Side-chain changes at a nanobody interface with phosphoribosyl-dephospho-CoA transferase

The target is phosphoribosyl-dephospho-CoA transferase from Rhizobium, or possibly one domain of it: MFADHPRLQSEPFVLEWSRRGWPLISRRPEPGERIGISVGLPLPPNAGKKRLSLVVQEHQIQSVDRPPTLNSVDHRAPSGWLPTLRTLDSLASRHGIEARVFGSLGWSVITGLNYLTATSDLDFLFYFHRDTNLVSLVEDLARIESAAPMRLDGELIRSDGAGVNWREFDGATGDVLVKSISGATMSAPAVFRDGGALQ

The starting binder is a nanobody of 121 residues: QVQLVESGGGLVQPGGSLRLSCAASGIISSNNTMGWYRQAPGKQRELVARSSSGAPPEYADSVKGRFTISRDNDKSTVYLQMNSLKPEDTAVYYCNIFNRYWRTLVRLGSWGQGTQVTVSS

At the site, the binder's CDR3 loop forms backbone hydrogen bonds with two target segments, Leu24 to Ser26 and Gln60 to Asp65, while CDR1 meets the target loop at Ser159 and Asp160. Numbering is sequential along each chain and follows no antibody scheme. Every structure and effect on binding reported here comes from computation, not experiment. Each design is made from, and compared with, the best so far, called the reference.

If the binder undergoes N99Q and Y101D in CDR3, its complex with the target is predicted to form more readily. Gln99 rests against target Val64, which the shorter asparagine only grazed. Asp101 gives up the tyrosine's contact with target Asp160 and its backbone hydrogen bond to target Ser26, while binder Gln1 and Ile28 gain bonds to target Asp65 and Arg66, respectively. Neither change can be credited alone, and both are carried forward.

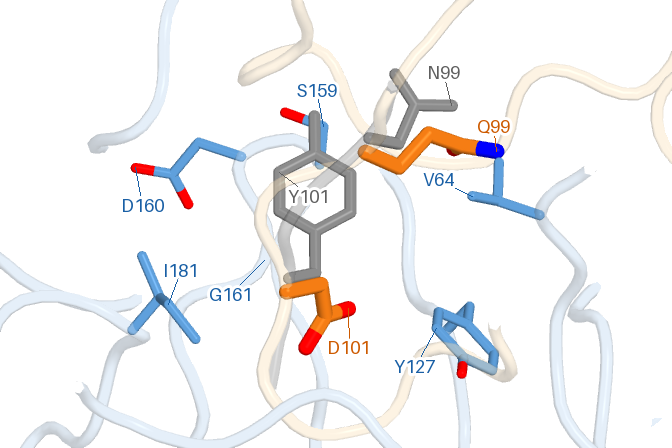
Y101D and N99Q are shown with target Val64, Asp160 and Gly161, with old side chains in gray, new ones in orange and target residues in blue. The close-ups each come from a single predicted structure, whose polar contacts are dashed; the description keeps to bonds found in a majority of the models.

Versus the reference, the design with L105I, R107S and G109A is predicted to bind better. Ile105 stays against the nonpolar target residues Pro23, Trp107 and Ile110. Ser107 sheds the arginine's contacts with target Gly21 and Pro23 but keeps its backbone pairing with Gln62 and Ser63, suggesting that the main chain matters most here. Ala109 loses a backbone bond to target Gln60, so the local contacts do not explain the gain. All three changes are kept.

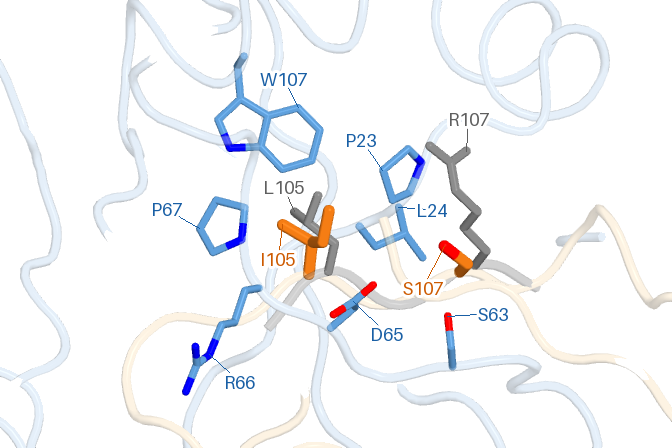
L105I and R107S are shown with target Pro23, Ser63, Asp65 and Trp107.

According to the prediction, Q99N and D101Y make the binder far worse at holding the target. In the reference, Gln99 now hydrogen-bonds to target Val64 and Asp65, and Asp101 forms a salt bridge with target Arg66. Restoring the original residues shortens the amide and removes the charge, and the binder can no longer be placed reliably. The loop seems to have come to depend on one or both, and the reference stands.

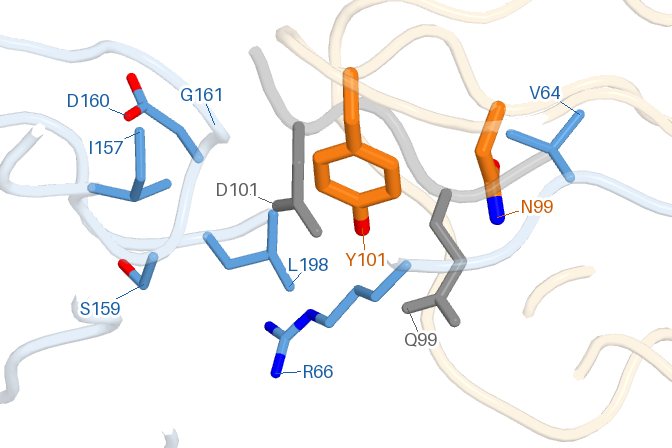
Q99N and D101Y are shown with target Val64, Arg66 and Gly161.

The next pair, E58T in CDR2 and W102Y in CDR3, improves predicted affinity. Binder position 58 makes no lasting target contact with either residue. Tyr102 loses the tryptophan's contact with target Arg28 but still covers Glu155, Ile157, Lys179 and Ser180, a patch that appears to accept either ring. Binder Arg45 gains a hydrogen bond to the backbone of target His59. The source of the gain is unclear, and both changes enter the reference.

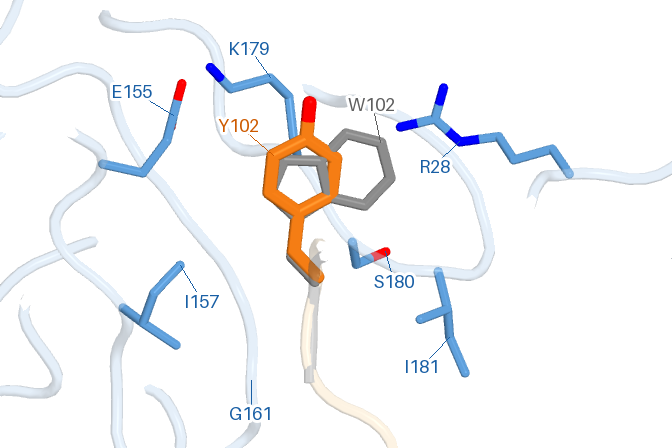
W102Y is shown with target Arg28, Glu155, Ile157 and Lys179.

The binder is next modified through N31E, Q99Y, R100I and L108T, and its computed affinity falls sharply. No dependable complex emerges, so any explanation rests on the old contacts. Glu31 would bring a negative charge beside target Asp160, and Tyr99 removes the amide that bonds to target Asp65. Thr108 puts a small polar group where leucine lies among target Met1, Leu24, Val56 and Ile61. Any of these could contribute, and the design is dropped.

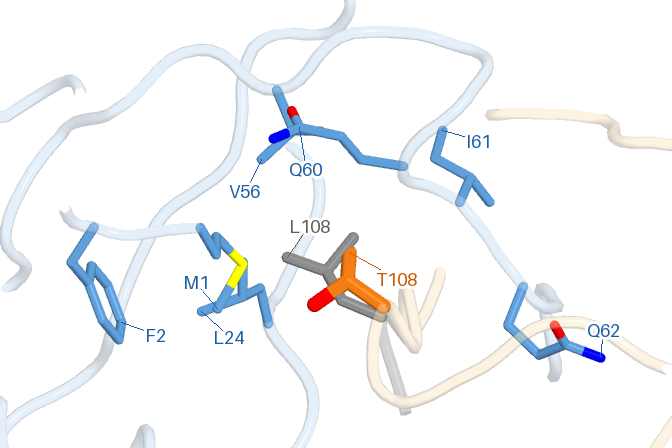
L108T is shown with target Met1, Leu24, Val56 and Ile61.

If the binder takes I105R, S107N and L108V, the complex is expected to form far less readily. Its geometry is uncertain, but Arg105 would bring charge to the nonpolar surface of target Pro23 and Trp107. Asn107 may disturb the serine's hydrogen bond to target Gln62, and Val108 has less reach than leucine. None is retained.

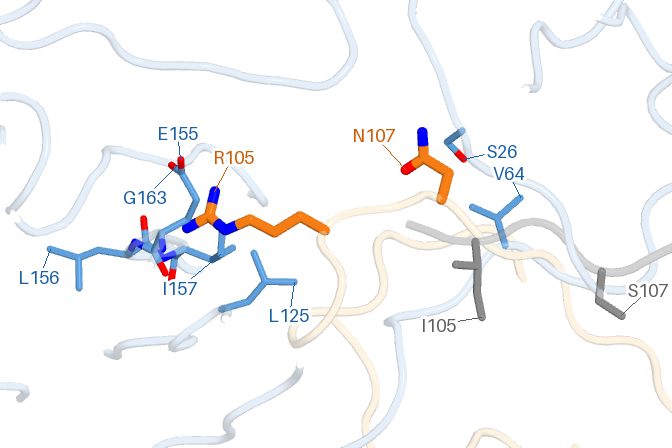
I105R and S107N are laid onto the earlier design's pose, with target Ser26, Val64, Leu125 and Glu155.

Versus the reference, the design with F98I, D101F and T104Q binds far worse in the model. Ile98 keeps target Glu58 and Ile61 as neighbours but loses Val64. Phe101 touches target Arg66 without forming a salt bridge, and Gln104 still hydrogen-bonds to target Ser26 but loses the backbone pairing with it. CDR1 also loses bonds to target Ser159 and Asp160. New contacts elsewhere apparently cannot compensate, and the reference stays.

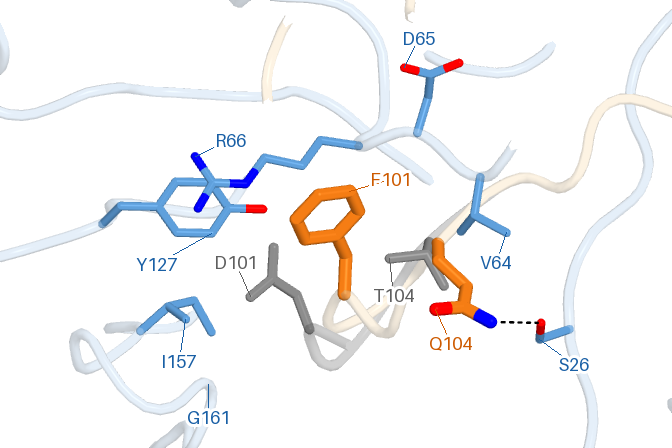
T104Q and D101F are shown with target Ser26, Val64, Asp65 and Arg66.

According to the prediction, R50Y, Q99K and R103M leave the binder much worse at holding the target. Tyr50 cannot keep the arginine's salt bridge with target Glu58, Lys99 replaces the amide bonded to target Asp65, and Met103 alters the side chain lying against target Phe102 and Leu125. With no trustworthy structure to examine, the cause stays open, and the changes are discarded.

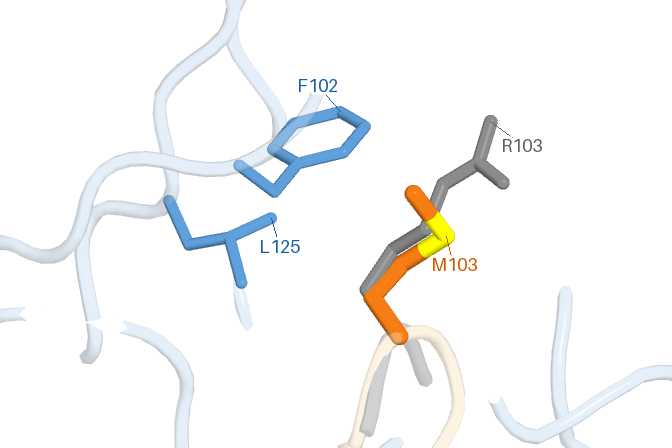
R103M is shown with target Phe102 and Leu125.

The combination of F98K and R100I greatly weakens predicted affinity. Phe98 lies against target Glu58, Ile61 and Val64, and although lysine might suit the glutamate, it is probably a poor partner for the two hydrophobic residues. Arg100 contacts target Ile181, but whether isoleucine does so is unknown, since the binder's position is unresolved. Neither change is kept.

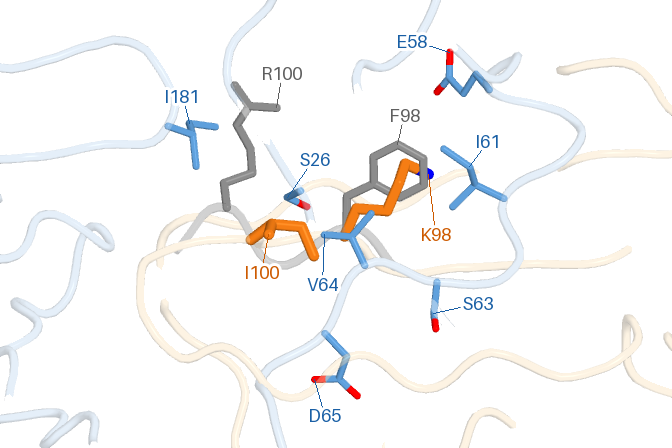
F98K and R100I are laid onto the earlier design's pose, with target Glu58, Ile61, Val64 and Ile181.

When the binder is modified through S29D, S30F, T104I and A109T, its modelled affinity drops steeply. Ser30 hydrogen-bonds to the backbone of target Ser159, and Thr104 to target Ser26, and both replacements lack the hydroxyl. Ser29 and Ala109 make only glancing contact, though larger residues there might crowd the interface. No reliable arrangement is found, and the design is set aside.

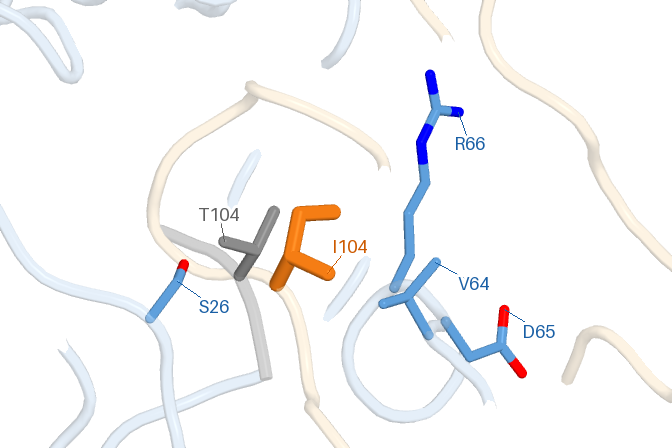
T104I is shown with target Ser26, Val64, Asp65 and Arg66.

If the binder undergoes Y102S and L108I, the complex is predicted to form much less readily. Ile108 keeps the leucine's neighbours, whereas Ser102 loses the patch around target Ile157 and Lys179, along with the backbone bond to target Gly161. Loss of the aromatic ring is therefore the likelier cause, although it is not isolated. The reference is unchanged.

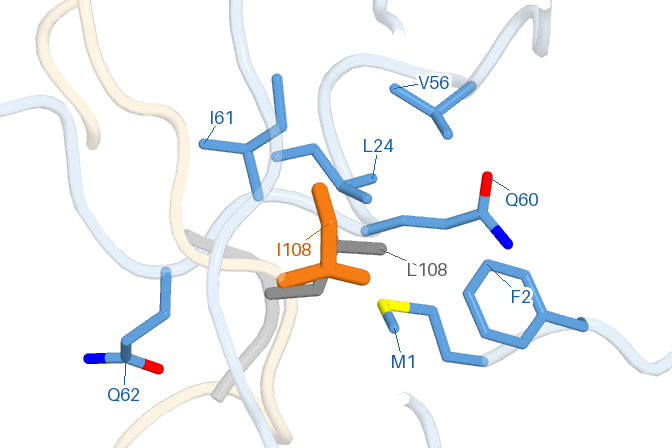
L108I is shown with target Met1, Leu24, Val56 and Ile61.

Against the reference, the design with R100P and R103G is expected to bind far worse. It removes the arginines that touch target Ile181 and target Phe102 and Leu125, and it has no well-defined placement. Proline restricts the backbone and glycine loosens it, so the loop may change shape. The pair is not adopted.

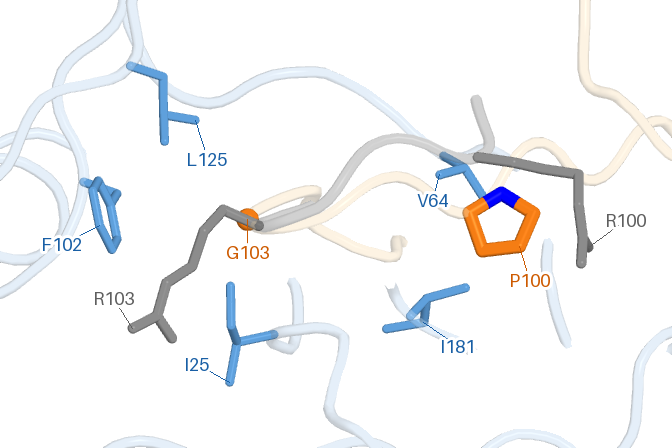
R100P and R103G are shown with target Phe102, Leu125 and Ile181.

According to the prediction, R100P, D101F, Y102W and A109G make the binder far poorer at holding the target. Trp102 still reaches target Lys179 and Ser180, and Gly109 regains its bond to target Gln60. However, Phe101 loses the salt bridge with target Arg66 and lies toward target Ile37 and Ile61, while binder Ile97 loses its backbone pairing with target Val64. This suggests a rearranged loop, and the reference stands.

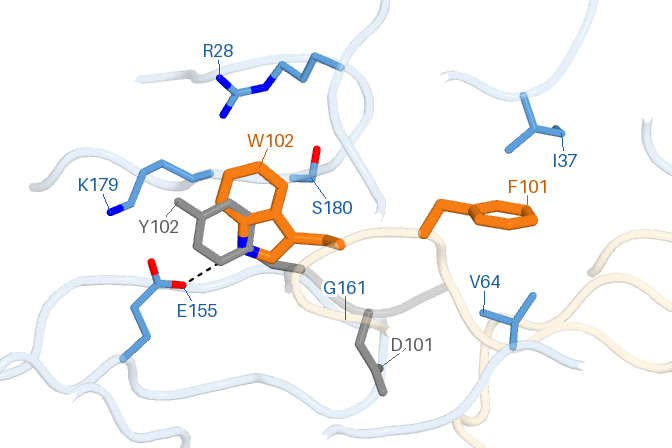
Y102W and D101F are shown with target Ile37, Val64, Glu155 and Lys179.

Together, S30L and L108V severely weaken computed affinity. Leu30 lacks the hydroxyl that bonds to target Ser159, and Val108 may underfill the hydrophobic hollow around target Leu24 and Val56. The modelled complex is too uncertain to confirm either reading, and both changes are dropped.

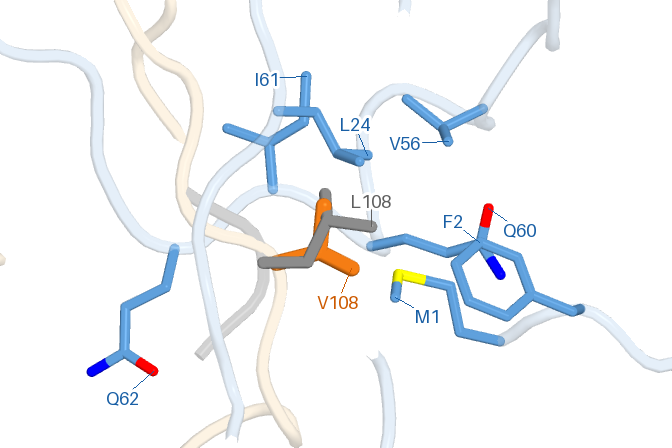
L108V is shown with target Met1, Leu24, Val56 and Ile61.

The binder is then modified through D101G and V106I, and its predicted affinity falls a long way. Gly101 cannot pair with the charge of target Arg66. Val106 is surrounded by target Leu24, Ser26, Val39, Ile61 and Val64, where an extra carbon may not fit. No credible binding geometry results, and the design is discarded.

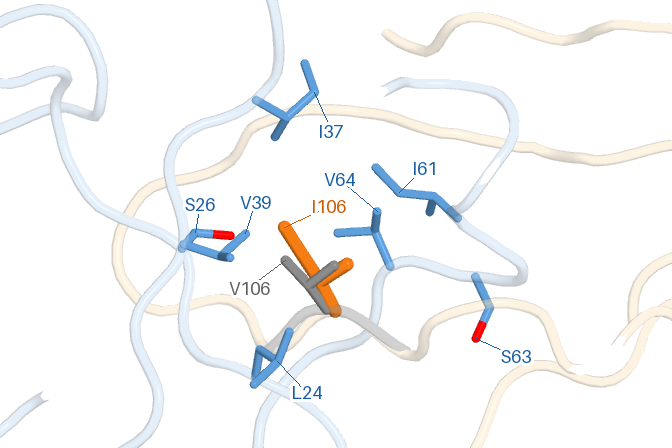
V106I is shown with target Leu24, Val39, Ile61 and Val64.

If the binder takes I27P, Y102W, R103G and S110H, the complex is expected to form more readily. Pro27 keeps the contact with target Glu98, Trp102 covers the same patch as the tyrosine, and His110 only brushes the target. Gly103 largely gives up the contacts with target Phe102 and Leu125, but binder Thr104 gains a backbone bond to target Ser26, and binder Ala109 settles against target Gly21. Glycine may help the loop seat itself, and its acceptance here points to proline as the likelier problem in the earlier R100P and R103G pair. All four changes are carried forward, with no single one credited.

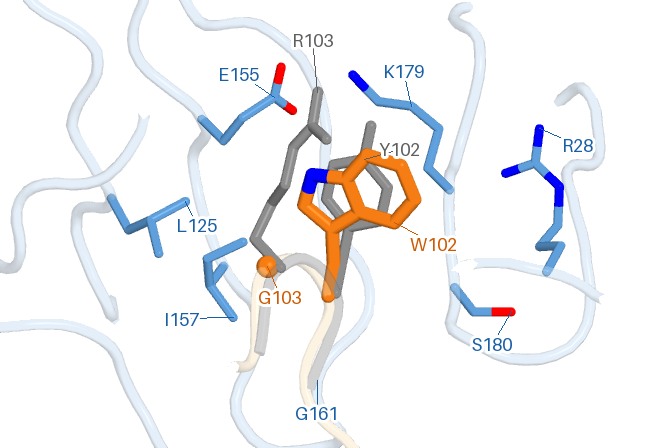
Y102W and R103G are shown with target Leu125, Glu155, Ile157 and Lys179.

Versus this reference, the design with R100I and T104S is predicted to bind far worse. Ser104 keeps a hydroxyl but lacks the methyl group that may help threonine sit against target Val64 and Asp65. Ile100 again replaces the arginine beside target Ile181, a modest contact that hardly explains such a loss. The binder cannot be positioned with confidence, and neither change is kept.

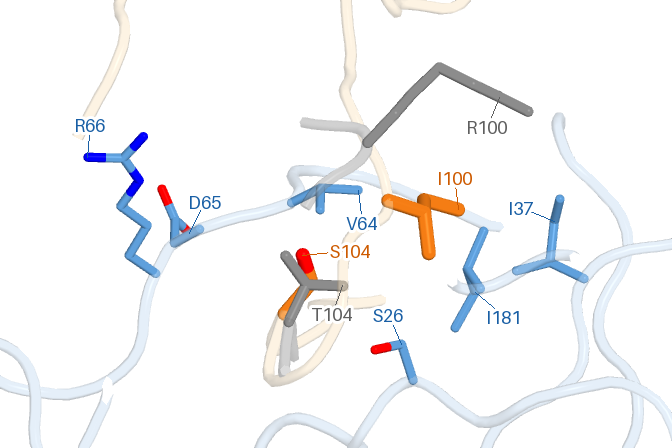
T104S and R100I are shown with target Ser26, Val64, Asp65 and Ile181.

The best design overall carries I27P, E58T, N99Q, Y101D, R103G, L105I, R107S, G109A and S110H, with Trp102 restored. It is predicted to bind far better than the starting nanobody, through a confidently modelled interface, and its sequence is: QVQLVESGGGLVQPGGSLRLSCAASGPISSNNTMGWYRQAPGKQRELVARSSSGAPPTYADSVKGRFTISRDNDKSTVYLQMNSLKPEDTAVYYCNIFQRDWGTIVSLAHWGQGTQVTVSS

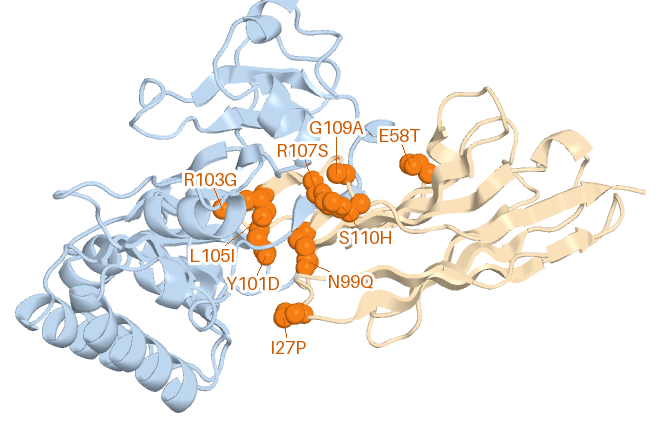
The whole final complex is shown with the target in pale blue, the binder in pale orange and the side chains that differ from the start as orange spheres.

The predictions favor a CDR3 that pairs its backbone with target Leu24, Ser26 and Gln62 to Asp65, supported by hydrophobic side chains at binder Phe98, Ile105, Val106 and Leu108. Around this core they favor Gln99 for target Asp65, an acidic Asp101 for target Arg66, Thr104 for target Ser26, and tryptophan or tyrosine at binder position 102 for the patch around target Ile157 and Lys179. Every improved design also keeps binder Ser30 and Asn31 by target Ser159 and Asp160, binder Arg50 opposite target Glu58, and binder Arg100, while binder positions 103 and 107 accept small residues.

The predictions argue against adding charge at binder positions 98 or 105, replacing Leu108 with a shorter or beta-branched residue, removing the acid at 101 or the ring at 102, and replacing Gln99, Arg100 or Thr104. Because every design combines changes, each of these preferences is an inference, best supported where it recurs across different combinations.